Substitutions in an antibody Fv designed against SdhE

The target was the FAD assembly factor SdhE from Alphaproteobacteria, with the sequence: MINYKNNLKKKILFRLIYTGTKESDILFKKYFINKIEDFNLEELNTIIQILSEFSDTEILSLLKKETINNKYDSFINKIIEK

The starting Fv, numbered sequentially along each chain, was: VH: QVQLQQWGAGLLKPSETLSLTCAVYGVSSGIYRLYWIRQPPGKGLEWIGEINQSGRTNYNPSLKSRVTISVDTSKNQFSLKLSSVTAADTAVYYCARIDVRDISGRRIMDIIWGQGTMVTVSS VL: DIQMTQSPSSLSASVGDRVTITCRASQSGSSLLNWYQQKPGKAPKLLIYALDNLASGVPSRFSGSGSGTDFTLTISSLQPEDFATYYCQQISPDSRTFGQGTKLEIK

Every structure, and every gain, loss or absence of change described here, was estimated by computation and not measured.

The first variant combined light S30R and S92M. S30 had contacted target L13 and I36 and hydrogen-bonded to E37, while S92 only grazed target I17. The pair brought a large predicted loss, and the starting design remained the incumbent. The variant could not be placed reliably on the target, so its contacts were unknown. Arginine may have been too large for the serine's site.

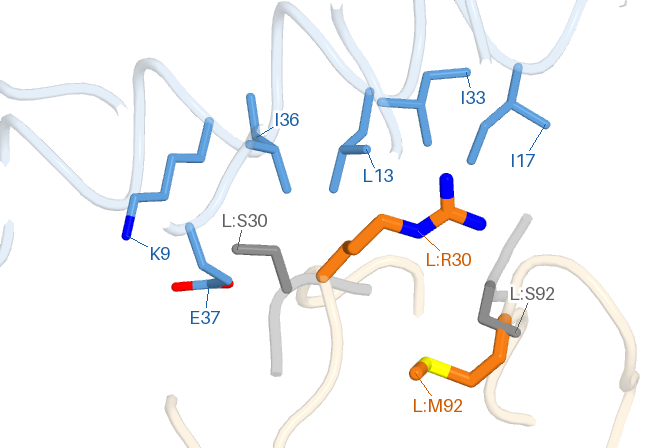
Light S30R and S92M overlaid on the earlier pose near target L13, I17, I36 and E37, with old side chains gray, new ones orange and target residues blue. Only one of the repeated predictions is pictured each time, with dashes for its possible hydrogen bonds; a bond that most other predictions lack is treated as absent in the text.

Next came heavy R106K, at a position without steady target contact, and light P93W, where proline lay against target K29 and I33. This variant outperformed the start in silico and became the incumbent. K106 made no steady contact either, whereas W93 kept the proline's partners and added target L16, I17 and D25. Wider coverage of this partly hydrophobic surface was the likelier cause, although the substitutions were not tested separately.

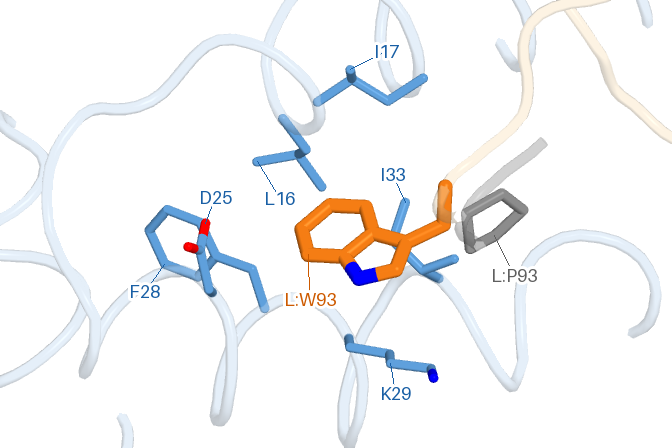
Light P93W among target L16, I17, D25, K29 and I33.

Light R96G removed a CDR-L3 side chain that only brushed target I17. The result was a predicted gain, and the glycine was carried forward. G96 had no steady contact, but light W93 now hydrogen-bonded to the side chain and backbone of target D25, while a few contacts elsewhere lapsed. Removing a bulky, little-used residue may have let the loop settle more favorably.

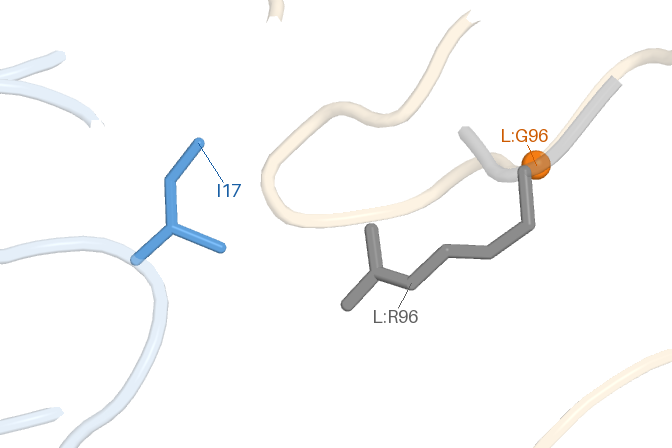
Light R96G near target I17.

Heavy D102Y and light S95L altered two loop residues that had no stable hold on the target. The variant underperformed in silico and was discarded. Y102 formed a hydrogen bond to target R15, and L95 remained unengaged. The contacts did not explain the loss, but showed that an extra hydrogen bond need not improve a design.

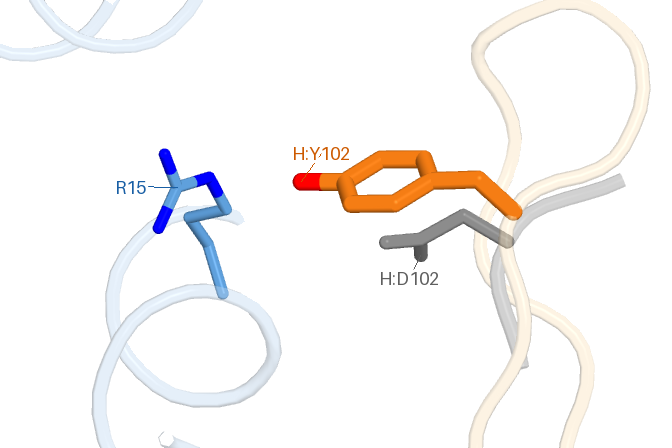
Heavy D102Y beside target R15.

Light L51D and S92T replaced a leucine resting on target K10 and the serine at the edge of target I17. Predicted performance was essentially unchanged, and the incumbent stood. Both new residues kept the old contacts, and D51 formed no salt bridge with the lysine. Placing opposite charges together evidently did not guarantee a useful pairing.

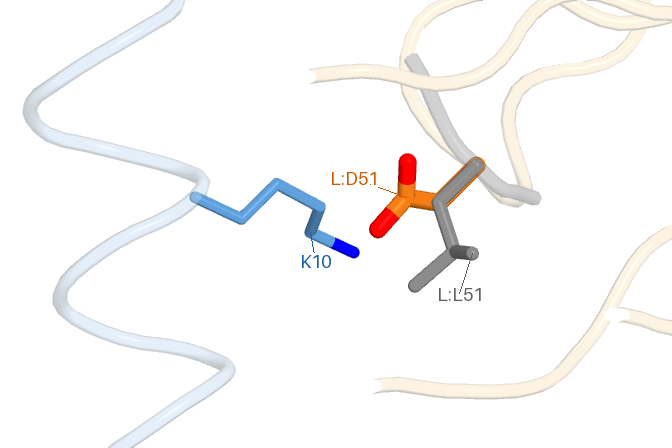
Light L51D beside target K10.

Heavy I31T was then paired with heavy R107I. I31 had covered target Y18 and T19, while R107 lay against target F14 and R15 and hydrogen-bonded to the backbones of F14, R15 and Y18. A large predicted loss followed, and neither was kept. T31 touched only Y18, and I107 only F14. An isoleucine side chain cannot donate hydrogen bonds to backbone carbonyls as arginine does, which probably contributed, alongside the reduced packing at heavy position 31.

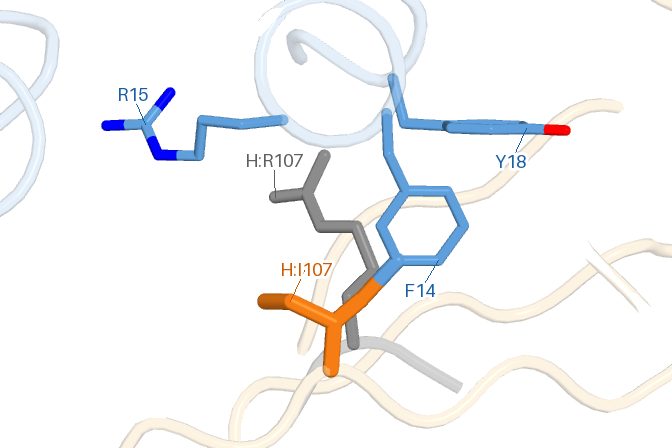
Heavy R107I with target F14, R15 and Y18.

Heavy R56K changed the salt-bridge partner of target D25, and light L32F changed a leucine seated on target L13, F14 and I17. In silico, the combination fell far below the incumbent. K56 scarcely reached D25, despite retaining the positive charge. F32 added target K10 and Y18, but light L51 lost its contact with K10, and light D52 lost its salt bridge to that lysine. Losing both ion pairs plausibly outweighed the extra aromatic packing.

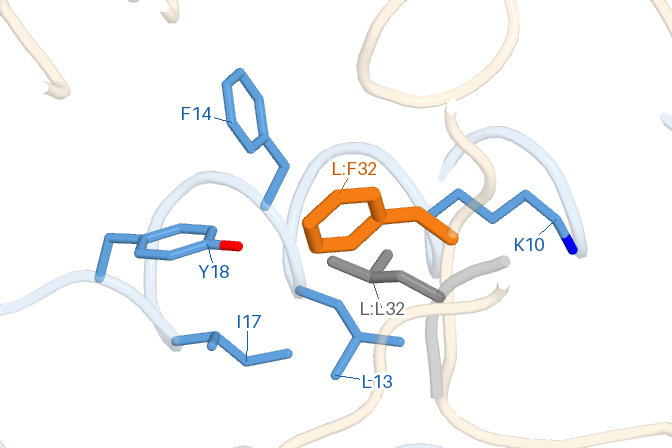
Light L32F among target K10, L13, F14, I17 and Y18.

Light L32Y revisited the same leucine, together with heavy I31L at the contact with target Y18 and T19. This variant underperformed by a wide margin in silico and was dropped. L31 preserved both contacts. Y32 hydrogen-bonded to target Y18 but left L13, and light L51 and D52 again parted from target K10. The recurrence suggested that a ring at light position 32 disturbed the neighboring hold on the lysine.

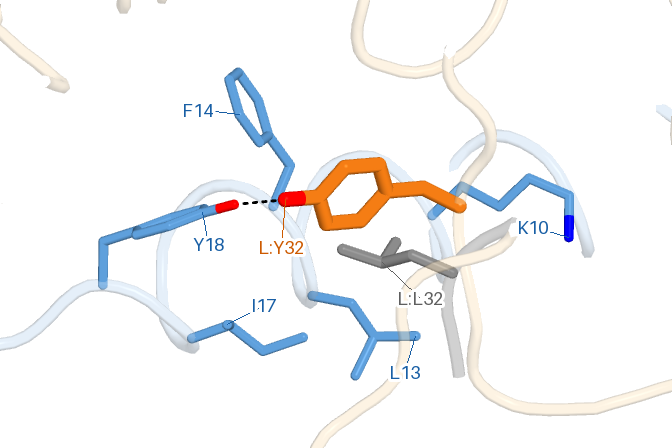
Light L32Y among target K10, L13, F14, I17 and Y18.

Light W93E was made alone, replacing the tryptophan that lay against target D25 and K29 and hydrogen-bonded to D25. The predicted loss was large, so tryptophan stayed. E93 formed a salt bridge with target K29 and touched I17 and I33, but no longer engaged D25. An ion pair apparently could not replace the broad indole surface, and a negative charge near D25 may have added a penalty.

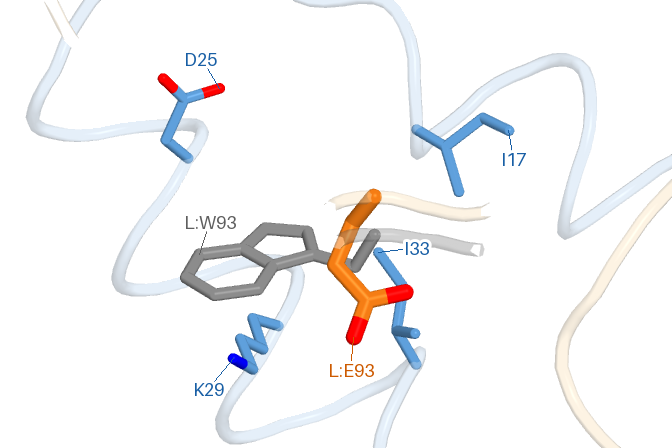
Light W93E with target I17, D25, K29 and I33.

The next variant carried heavy R33H and light S92R. R33 had contacted target Y18 and hydrogen-bonded to the backbone of I17, a residue that S92 barely reached. Together they gave a predicted gain, and both entered the incumbent. H33 kept Y18 without the hydrogen bond, and R92 remained marginal. Elsewhere, light S30 gained contact with target K9 and a backbone hydrogen bond to E37, and heavy R56 settled against target D25, while light W93 lost its hydrogen bonds to D25. The benefit may have come from this wider adjustment, and could not be assigned to either substitution.

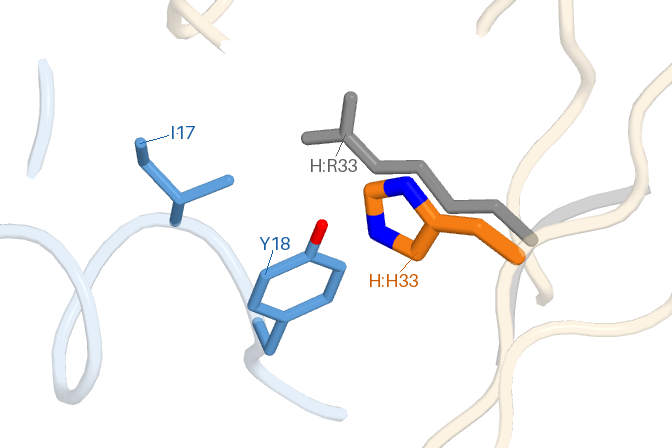
Heavy R33H beside target I17 and Y18.

Heavy R56G and light W93Y replaced, respectively, the arginine paired with target D25 and the tryptophan lying on target K29 and I33. The variant greatly underperformed the new incumbent in silico. The Fv shifted its pose, leaving G56 just within reach of target N7 and Y93 against target R15, I48 and S52. Heavy R107 also lost its hydrogen bond to the target F14 backbone. Changing two anchors on the same helical stretch probably destabilized the original orientation.

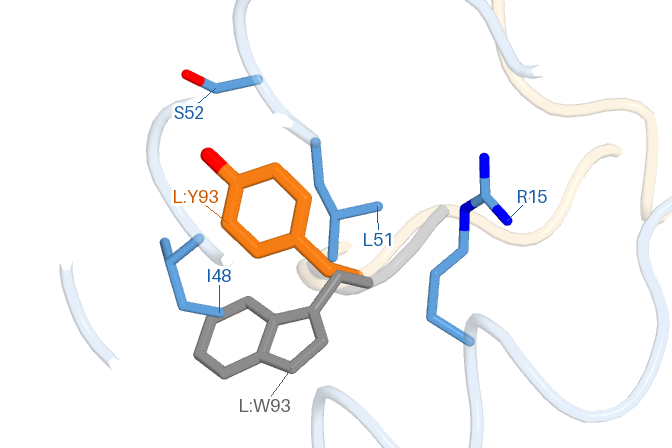
Light W93Y near target R15, I48, L51 and S52, with the earlier binder overlaid on the new pose.

Light L32M and Y49V involved two residues bordering target F14: the leucine, which by now also touched target K10, and a framework tyrosine. They produced a large predicted loss and were not retained. Both still contacted F14, but M32 exchanged K10 for target Y18, and the light D52 salt bridge disappeared. Methionine thus behaved like the aromatic replacements, suggesting that leucine's compact shape mattered, although the smaller V49 may have shared the blame.

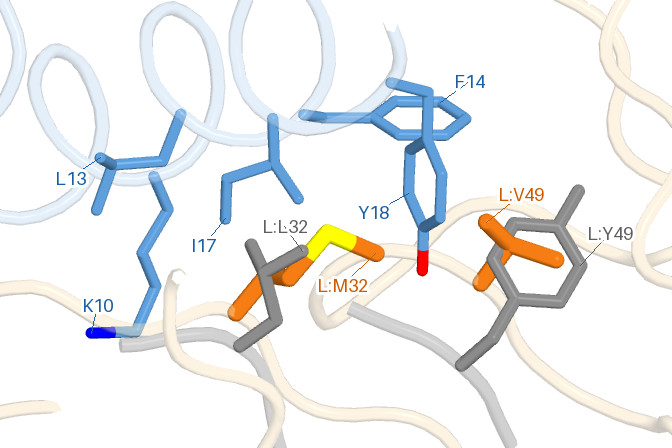
Light L32M and Y49V around target K10, F14 and Y18.

Heavy R107T was combined with light D52P. The arginine had hydrogen-bonded to the target backbone at F14, R15 and Y18, and the aspartate had paired with target K10. The incumbent far outperformed this variant in silico. T107 retained only contact with F14, while P52 had no steady partner, and light A50 and L51 also let go of K10. Polar anchors were lost at two sites, and either loss could have been costly.

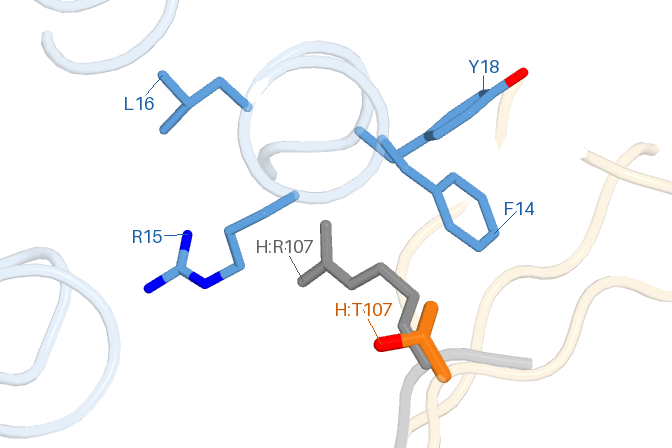
Heavy R107T with target F14, R15, L16 and Y18.

Heavy R56G, at the salt bridge to target D25, was tried again with light S30I. The serine had touched target K9 and L13 and hydrogen-bonded to E37 through both side chain and backbone. A large predicted loss left the incumbent in place. G56 made no steady contact. I30 added packing with target K10 and I36 but kept only the backbone bond to E37, and light A50, L51 and D52 lost K10. Extra hydrophobic contact seemingly did not compensate for the missing polar interactions.

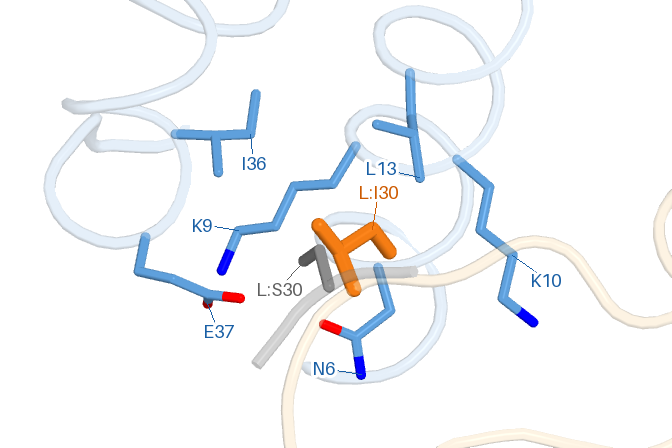
Light S30I among target K9, K10, L13, I36 and E37.

Heavy V100Y enlarged a valine set against target F14 and Y18, and light G29T added a side chain where glycine skimmed target E37. The pair underperformed severely in silico and was set aside. Y100 kept both aromatic partners and T29 contacted E37, but heavy M109 lost target Y18, and light A50 lost its backbone hydrogen bond to target K10. Crowding of an already filled site was one possible explanation.

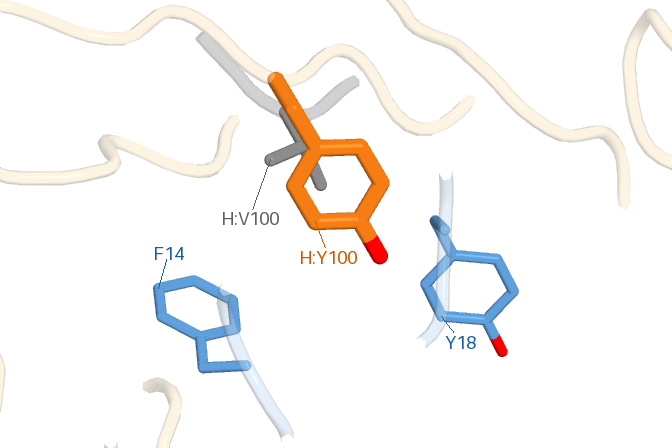
Heavy V100Y against target F14 and Y18.

Light L51Y, a single substitution, exchanged the leucine on target K10 for an aromatic residue. It gave a predicted loss, and leucine was kept. Y51 still touched K10, but the backbone hydrogen bond from light A50 to that lysine was gone. Since the smaller aspartate had been tolerated in an earlier pair, the ring's bulk seemed a likelier cause than its polar hydroxyl.

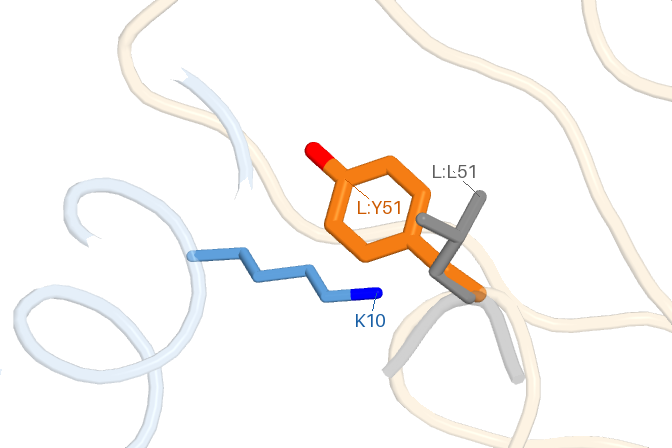
Light L51Y beside target K10.

Heavy Y35F and S54A each removed a hydroxyl, from a tyrosine grazing target Y18 and a serine touching target K22. The prediction was neutral, and the incumbent was retained. F35 had no steady contact and A54 still met K22, suggesting that neither hydroxyl contributed much.

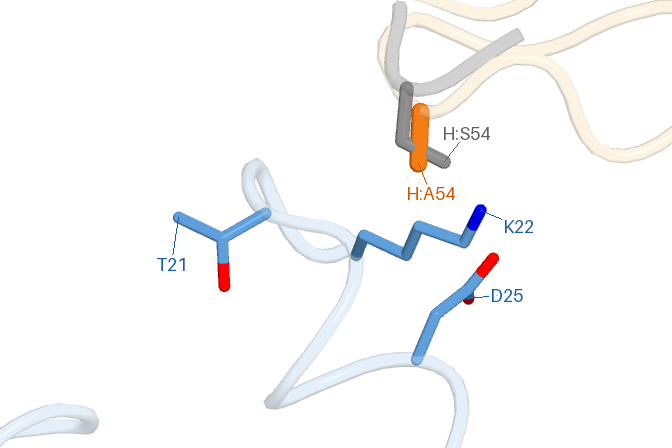
Heavy S54A near target T21, K22 and D25.

The best design overall carried heavy R33H and R106K with light S92R, P93W and R96G. It far outperformed the start in silico, with a confidently modelled interface, and its sequence was: VH: QVQLQQWGAGLLKPSETLSLTCAVYGVSSGIYHLYWIRQPPGKGLEWIGEINQSGRTNYNPSLKSRVTISVDTSKNQFSLKLSSVTAADTAVYYCARIDVRDISGKRIMDIIWGQGTMVTVSS VL: DIQMTQSPSSLSASVGDRVTITCRASQSGSSLLNWYQQKPGKAPKLLIYALDNLASGVPSRFSGSGSGTDFTLTISSLQPEDFATYYCQQIRWDSGTFGQGTKLEIK

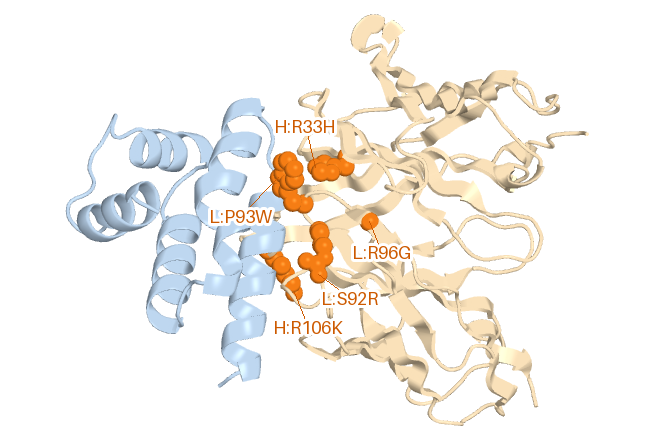
The final complex, with the target pale blue, the binder pale orange and side chains differing from the start as orange spheres.

Taken together, the predictions favored a binder that surrounded target F14 and Y18 with closely fitting, mostly hydrophobic side chains: heavy I31, H33, I98, V100 and M109, and light L32, Y49 and A50. Tryptophan was preferred at light position 93, over target K29 and I33, with glycine nearby at 96. Around this core, the predictions favored arginine at heavy 107 for the target backbone, arginine at heavy 56 for target D25, aspartate at light 52 for target K10, and a small hydrogen-bonding serine at light 30 for target E37.

They disfavored shortening either arginine, placing glutamate at light 93, and adding bulk at light 30, 32 or 51 or heavy 100, although most of this evidence came from paired substitutions. Every variant modelled as losing the salt bridge between light D52 and target K10 showed a large predicted loss, even when it made new contacts elsewhere.